Mutating a minibinder against ribonuclease P protein

The site on the ribonuclease P protein component of a Planctomycetota bacterium posed a problem of mixed chemistry. Arginines and lysines dominated its helices and loops, yet among them lay polar groups and a few nonpolar side chains. A binder had to accommodate dense positive charge while fitting the uncharged surface in between.

Target sequence: METKKAIAGTGRTSANRLRPIERIQTSNEFEKVKRHGKRHRTDCLRINYLPTDREFSRLGLVVSRRHGNAVARNRIKRLIREAFRLTKNDLPCIYDIVLLPAGEPCELDEYLVTLRLFAAGLEPGQRSGGNRGAETSTD

Starting binder, 89 residues: QEFLENLDFDEIFEKVYEELKKYKKSLTDEEFEEKFENFKSVANYIYKELGLEKEYESAEELLEDLIDDAKDWLEDYEEEYEYERRRRQ

Co-folded model of the target and the binder:
């Protein structure tokens, strides 16, 4: 397993690492986001999210087989993980977030824009109550 | 296709476990077992509780995806273990 680990000088810094503890760890935690979280739908992603008291936001991915063959689905997973890794520090609060691809597979820049616009639409406390700017009105 | 009548998640996870042991590097056996239980918990939610297993045509296709997911999951832990170990030395 010889990978090009990012120590310095690459696009992967310690601030942008997605550590294994930054993944949702159990079925109960996934279920909690589905049951108690809010939903935000875009052309590229469906976003379920729930504020938490943890020290960092966490990612869950759900990619159905309808998004292509195994190669295509693995690519989608990697792109969404990369986009989350690069945008997680833009979030105004700590969330558990479950991401599901929507529609046709998107490119990395599309997932990045989607997540940046999502994060920009959130405000602590003020946006959790269904603020118009946090719904699906952003393009 | 009637593959769902033959689907045994316990057997599938045993096969994933055996395949993953080939890729374990720095985790202790105890850490590997614990982290694998977390992987199983999440995979059960996604594939069984959300019903995504129903989209597969065979248990083997599902197993291949689970092995890919598990390899990514294990790699993250192995990289974090090595990162933390080196940082503390």
């Amino acid at each position: 397993m010889e990978t090009k680990k990012a120590i310095a000088g690459t696009g992967r810094t310690s601030a942008n690492r997605l550590r294994p503890i930054e993944r949702i760890q159990t079925s109960n935690e996934f279920e909690k986001v589905k049951r108690h979280g809010k939903r935000h739908r875009t052309d590229c992603l469906r976003i379920n999210y729930l504020p938490t008291d943890r020290e960092f936001s966490r990612l869950g991915l759900v990619v159905s087989r309808r998004h292509g063959n195994a190669v295509a689905r693995n690519r989608i997973k990697r792109l969404i993980r990369e986009a989350f890794r690069l945008t997680k520090n833009d979030l105004p609060c700590i969330y558990d977030i479950v991401l599901l691809p929507a529609g046709e597979p998107c490119e990395l820049d599309e997932y990045l824009v989607t997540l940046r616009l999502f994060a920009a639409g959130l405000e602590p406390g003020q946006r959790s109550g269904g603020n118009r700017g946090a719904e699906t009105s952003t393009d | 296709q009637e593959f769902l009548e033959n689907l045994d998640f316990d057997e599938i996870f045993e096969k994933v476990y055996e395949e993953l042991k080939k890729y374990k590097k720095s985790l202790t056996d105890e850490e590997f077992e614990e982290k694998f239980e977390n992987f199983k918990s999440v995979a059960n939610y996604i594939y069984k509780e959300l019903g995504l297993e129903k989209e597969y045509e065979s248990a083997e296709e599902l197993l291949e995806d689970l092995i890919d997911d598990a390899k990514d999951w294990l790699e993250d832990y192995e990289e974090e273990y090595e990162y933390e170990r080196r940082r503390r030395q």

All structures and changes in binding described here were computed, and none was checked by experiment.

In the starting model, binder helix 3 lay against target Gln25, Ser27, Phe30 and Val62. The following loop met target Ser64 and Arg65, and helix 4 presented a row of carboxylates to basic residues. Each step mutated the working design, the best so far, and was compared with it. Mutated positions always belong to the binder.

Step 1. Changing Tyr83 to Asp reduced predicted binding. The tyrosine, in helix 4, had packed against target Arg17, and the aspartate formed a salt bridge with it instead. An exposed ion pair, competing with water, may have been worth less than a broad ring laid against the arginine.

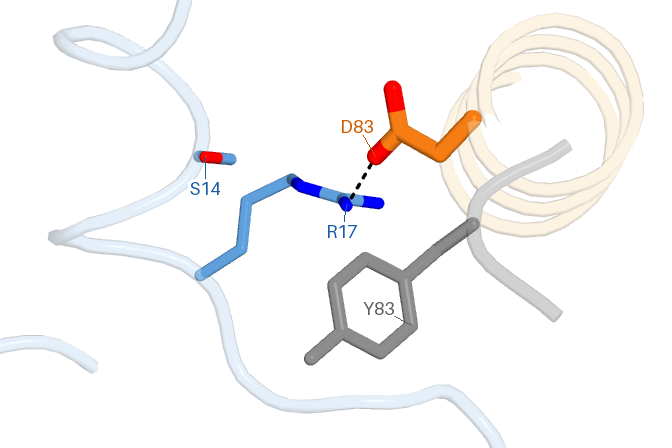
Tyr83 to Asp near target Ser14 and Arg17, with the old side chain gray, the new one orange and target residues blue. Only one of the repeated predictions is pictured each time, with dashes for its possible hydrogen bonds; the text goes by what most predictions agree on, which may be fewer bonds.

Step 2. With Glu55 mutated to His, the modelled interaction became weaker. This loop glutamate had packed on target Ser64, hydrogen-bonded with Arg65 and paired with Arg66. The binder adopted a different pose, with the histidine meeting target Asn16 and Leu86, which suggested that the glutamate helped to locate the loop.

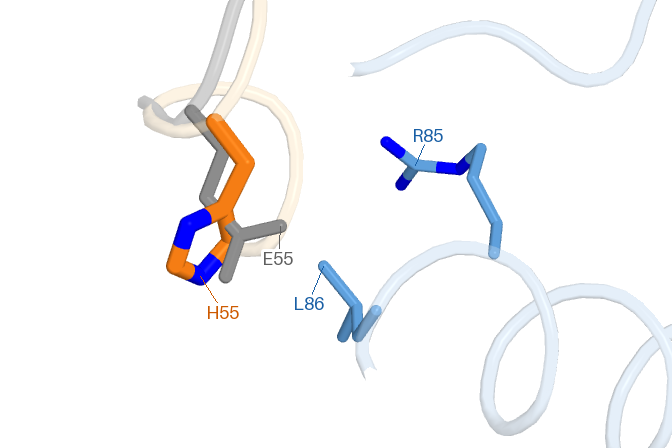
Glu55 to His near target Arg85 and Leu86, with the old binder superimposed on the new pose.

Step 3. Tyr45 to His, together with Glu55 to Phe, was computed to be strongly unfavorable. No reliable binding arrangement emerged. Tyr45, in helix 3, had covered target Ser27, Phe30 and Glu31 and hydrogen-bonded to the last. Histidine offered a smaller ring, and phenylalanine lacked the polar side chain of Glu55, but their effects could not be separated.

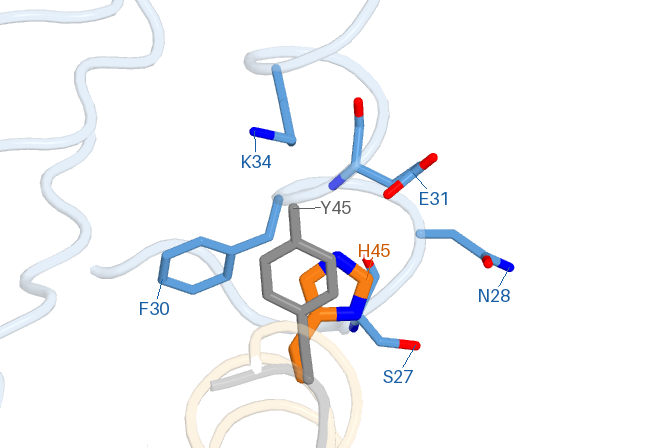
Tyr45 to His, overlaid on the earlier pose, near target Ser27, Phe30, Glu31 and Lys34.

Step 4. Replacing Lys25 with Val improved predicted binding, and the variant became the working design. Neither residue at this loop position touched the target consistently, and binder Leu52 lost its packing on target Ser64. The contacts did not explain the gain, although shedding positive charge might have helped against so basic a partner.

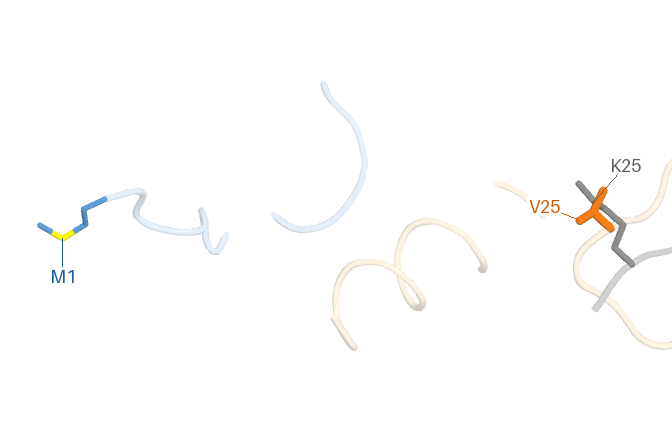
Lys25 to Val, with target Met1.

Step 5. The modelled interface deteriorated sharply when Glu80 was changed to Asp. The helix 4 glutamate had rested against target Pro20, whereas the aspartate kept no steady contact and the pose shifted. Since the charge was conserved, the loss of one methylene group of reach was the likely cause.

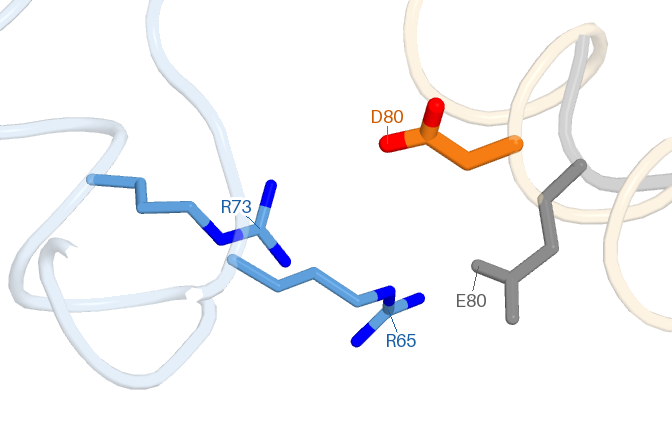
Glu80 to Asp with target Arg65 and Arg73, the old binder superimposed on the new pose.

Step 6. Mutation of Tyr56 to Leu greatly weakened the modelled interaction. The loop tyrosine had packed on target Arg65, but leucine only grazed Arg65 and Arg73. The binder moved, separating its Ile46 from target Val62 and breaking the hydrogen bond from its Glu55 to target Ser64. A flat aromatic face probably suited the arginine better than a branched aliphatic group.

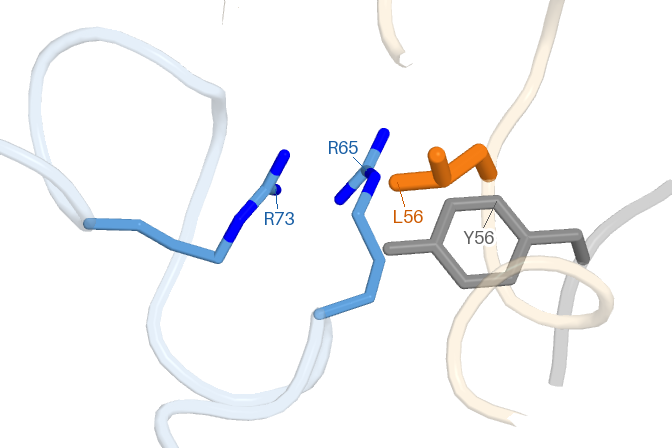
Tyr56 to Leu beside target Arg65 and Arg73.

Step 7. Glu79 to Tyr reduced predicted binding by a large margin. The helix 4 glutamate had made no persistent contact, while the tyrosine packed on and hydrogen-bonded to target Arg17. Binder Trp73 and Tyr77 also gained contacts, but binder Tyr83 lost its place on Arg17. Removing negative charge near that arginine, or displacing Tyr83, may have outweighed the additions.

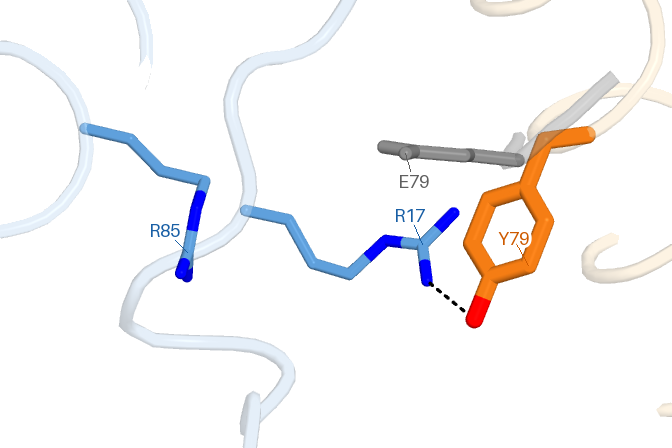
Glu79 to Tyr with target Arg17 and Arg85.

Step 8. Lys21 to Arg and Lys54 to Glu were jointly computed to be favorable, and both entered the working design. At position 21, in helix 2, a previously uninvolved residue gained a backbone hydrogen bond to target Lys4. Binder Lys22 paired its backbone with that of target Lys5, and binder Tyr23 packed on Lys5 and Ile7. Loop position 54 had no steady partner before or after, though its reversed charge may have suited the basic target. Neither mutation could be credited alone.

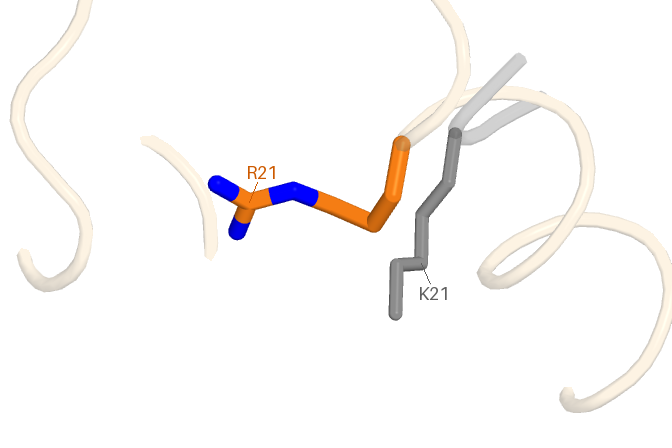
Lys21 to Arg, with no target residue near enough to be drawn.

Step 9. Combining Glu55 to Arg with Tyr83 to Trp made the modelled interaction much weaker. The complex could no longer be placed with confidence. Arginine brought positive charge to a position that had hydrogen-bonded with target Ser64 and Arg65, and tryptophan enlarged the ring that had lain on target Arg17. Repulsion was plausible, but either mutation could have contributed.

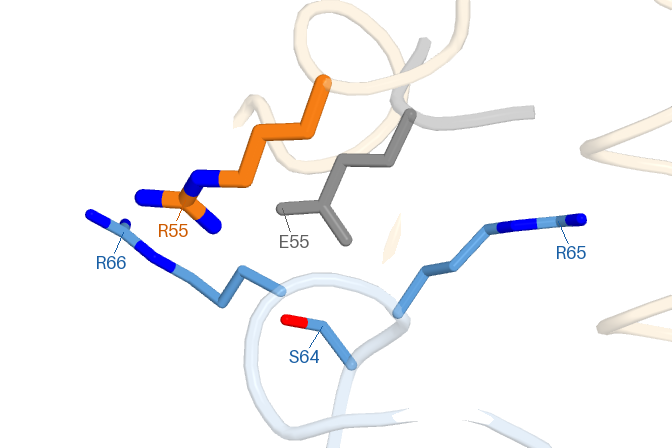
Glu55 to Arg beside target Ser64, Arg65 and Arg66.

Step 10. Predicted binding fell steeply with Tyr77 to Phe and Glu79 to Asp. The binder's position became uncertain. In helix 4, Tyr77 had packed on target Pro20, and Glu79 had only brushed Thr10 and Arg12. The pair removed a hydroxyl and shortened an acid, and these light contacts did not account for so large an effect.

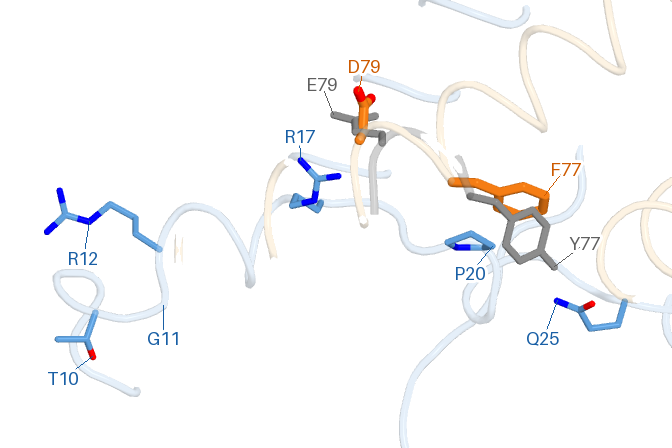
Tyr77 to Phe and Glu79 to Asp among target Thr10, Arg12, Arg17, Pro20 and Gln25.

Step 11. Ser41 to Ala, paired with Lys71 to Ser, caused a marked deterioration of the modelled interface. No dependable pose remained. Ser41, in helix 3, had hydrogen-bonded to both the backbone and side chain of target Ser27, which a methyl group could not do. Lys71, in helix 4, had packed on target Ile7, probably beyond the reach of serine. The two losses were confounded.

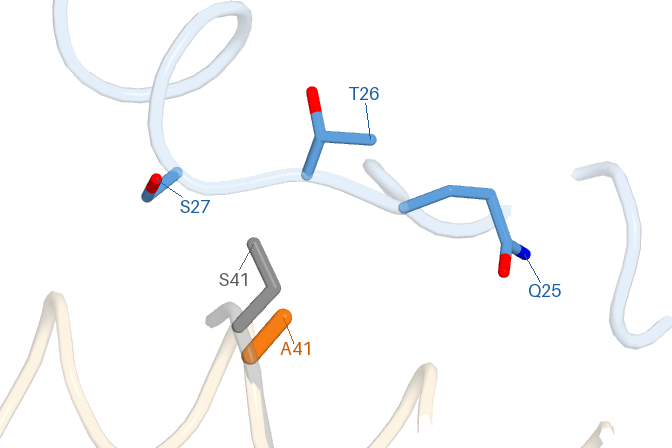
Ser41 to Ala beside target Gln25, Thr26 and Ser27.

Step 12. On its own, Lys71 to Phe was computed to be highly unfavorable. The phenylalanine did not take over the packing on target Ile7, the pose shifted, and binder Lys22 and Tyr23 lost their hold on the target's N-terminal segment. A long, flexible side chain may have fitted here better than a rigid ring.

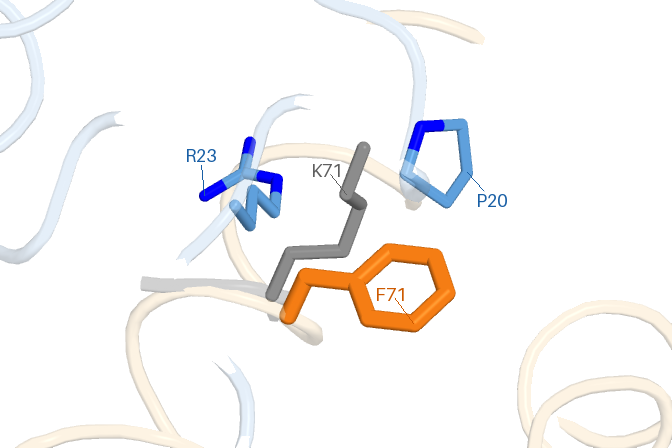
Lys71 to Phe with target Pro20 and Arg23, the old binder superimposed on the new pose.

Step 13. When Asn38 was changed to Asp and Leu50 to Asn, predicted binding was greatly reduced. The model gave no trustworthy arrangement. Within helix 3, Asn38 had hydrogen-bonded to target Gln25, and Leu50 had packed on target Val62. One mutation removed a side-chain hydrogen-bond donor and the other made a nonpolar contact polar, so either could have been responsible.

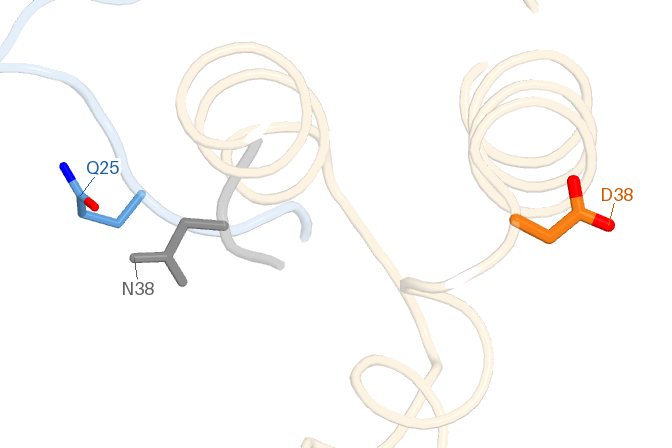
Asn38 to Asp near target Gln25, with the variant overlaid on the earlier pose.

Step 14. Exchanging Glu75 for Arg left the modelled interaction far weaker. This helix 4 glutamate had packed on target Ile7 and Ala8, and the variant had no well-defined placement. No salt bridge had been at stake, but a larger, cationic side chain probably suited the basic surroundings poorly.

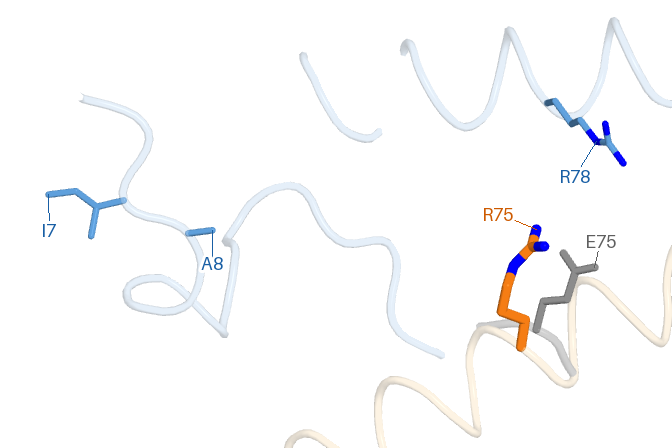
Glu75 to Arg with target Ile7, Ala8 and Arg78.

Step 15. The modelled interface deteriorated severely with Ile46 to Glu. The helix 3 isoleucine had packed against target Phe30 and Val62, and with glutamate no convincing complex was found. Burying a carboxylate against these nonpolar residues would have been costly, whatever the target's overall charge.

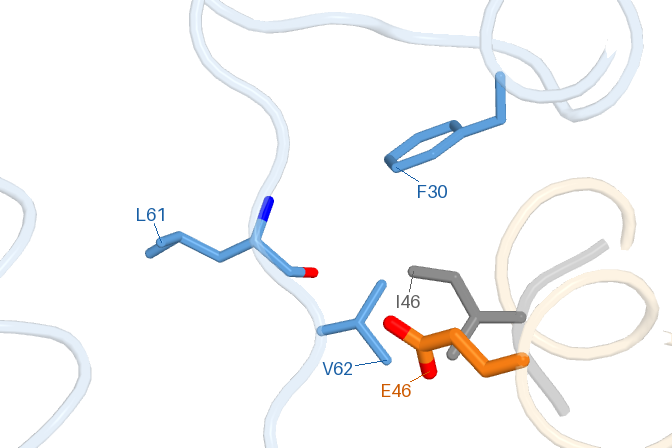
Ile46 to Glu beside target Phe30, Leu61 and Val62.

Step 16. Glu61 to Arg, made with Glu79 to Arg, sharply reduced predicted binding. In helix 4, the salt bridge from position 61 to target Arg65 gave way to neighboring like charges, while Arg79 packed on target Thr10, which the glutamate had only skimmed. Binder Glu57 took up pairing with Arg65, but Glu55 lost some of its hold there, and binder Asn38 lost packing on target Gln25. Added positive charge was the likely liability, though its share at each position was unresolved.

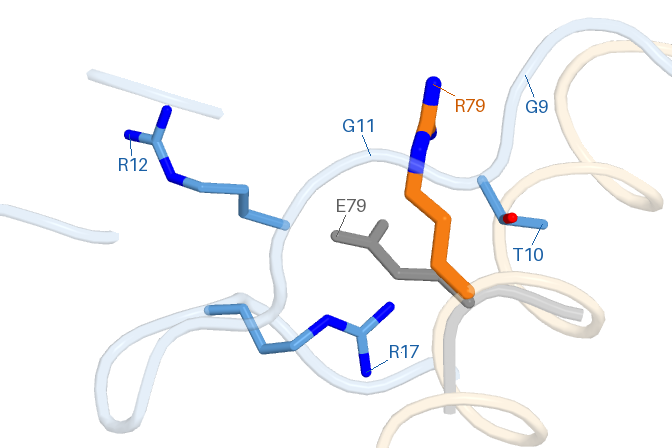
Glu79 to Arg near target Thr10, Gly11, Arg12 and Arg17.

Step 17. Substituting His for Val42 was computed to be very unfavorable. The valine, in helix 3, had nestled against target Gln25, Thr26 and Phe30, and the variant could not be positioned reliably. The larger, polar imidazole presumably did not fit the space filled by a compact hydrocarbon.

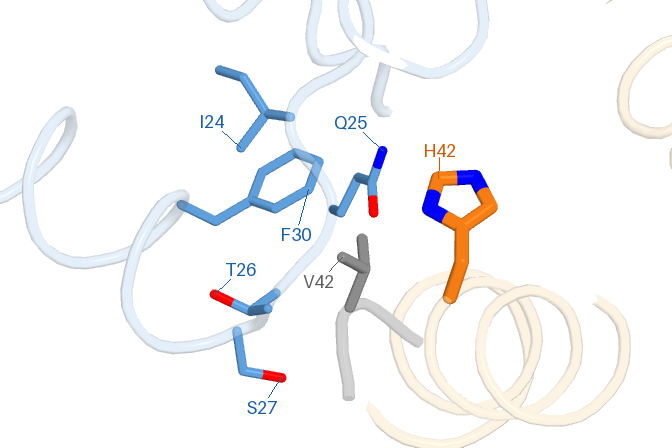
Val42 to His among target Gln25, Thr26, Ser27 and Phe30.

Step 18. Glu80 to Asp, now in the updated working design, again weakened the modelled interaction, though less drastically. The aspartate retained the salt bridge to target Arg17 and the packing on Pro20, but no longer packed on Arg17. Binder Tyr83 and Glu84 gained contacts, while Asn38 lost packing on target Gln25. Both tests were consistent with a preference for the longer acid.

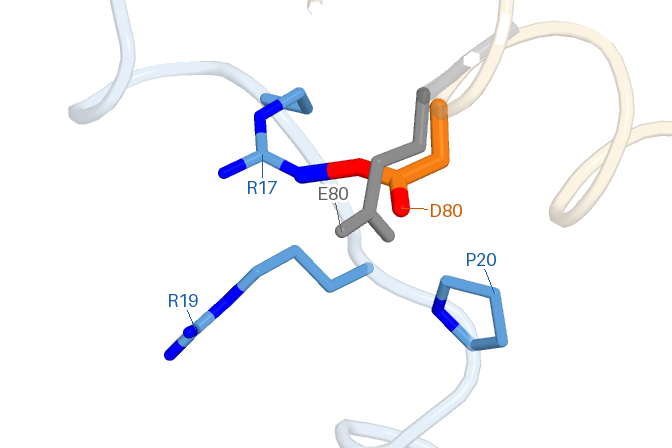
Glu80 to Asp beside target Arg17, Arg19 and Pro20.

Step 19. Changing Lys22 to Pro improved the modelled interface, and the mutation was kept. The helix 2 lysine had shared a backbone hydrogen bond with target Lys5, whereas proline, which lacks an amide hydrogen, had no lasting contact. The pose shifted, binder Tyr23 and Lys24 released the target's N-terminal segment, and binder Glu79 gained a salt bridge to target Arg17. That bridge or the reduced positive charge may have helped, and the N-terminal contacts appeared dispensable.

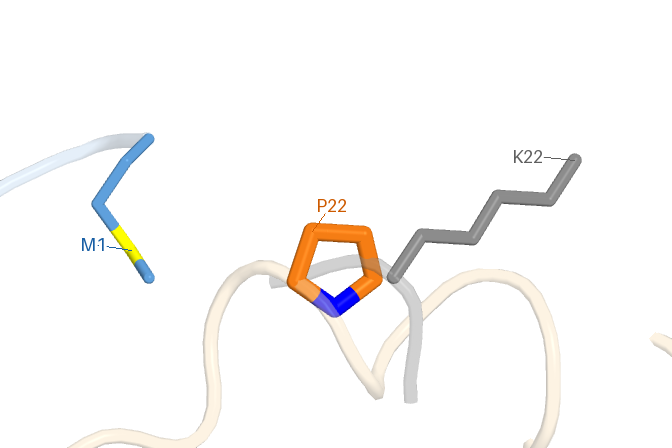
Lys22 to Pro, with target Met1.

The last working design was the best overall, carrying Lys21 to Arg, Lys22 to Pro, Lys25 to Val and Lys54 to Glu. Its predicted binding was greatly improved over the start, and its interface was modelled with confidence.

Final sequence: QEFLENLDFDEIFEKVYEELRPYKVSLTDEEFEEKFENFKSVANYIYKELGLEEEYESAEELLEDLIDDAKDWLEDYEEEYEYERRRRQ

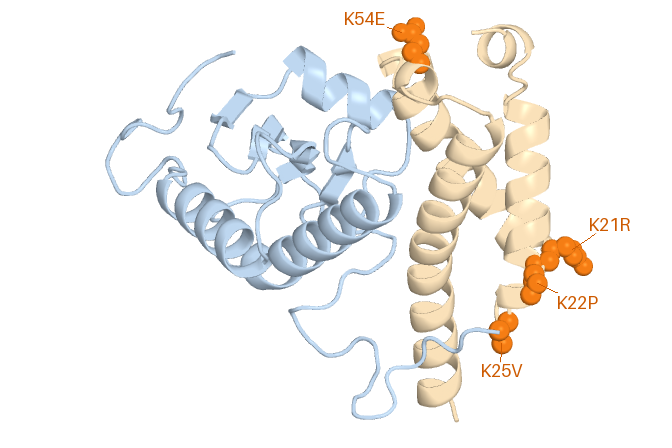
The final complex, with the target pale blue, the binder pale orange and side chains that differ from the start as orange spheres.

None of the retained mutations made a steady target contact in the final model. Together they lowered the binder's positive charge while leaving its main binding face intact.

On helix 3, the predictions favored a compact nonpolar residue at binder position 42 against target Phe30, and a hydrophobic one at 46, although Ile46 was not a steady contact in the final model. Asn38 and Ser41 supplied hydrogen bonds to target Gln25 and Ser27, while Tyr45 and Leu50 covered Phe30 and Val62. These four, like Tyr77 on target Pro20, were mutated only in pairs, so their individual requirements remained uncertain.

Toward the basic surface, the predictions favored Glu55 at target Ser64 and Arg65, an aromatic ring at 56 on Arg65, tyrosine at 83, lysine at 71, and glutamates at 75, 79 and 80. Binder Glu61, Asp65, Asp69, Asp72 and Asp76 completed the salt bridges, to target Arg65, Arg73, Lys77, Arg81 and Arg23, though the aspartates were never varied. The models argued against placing new cations opposite the arginines, shortening Glu80, and putting charge or polar bulk into the nonpolar patch.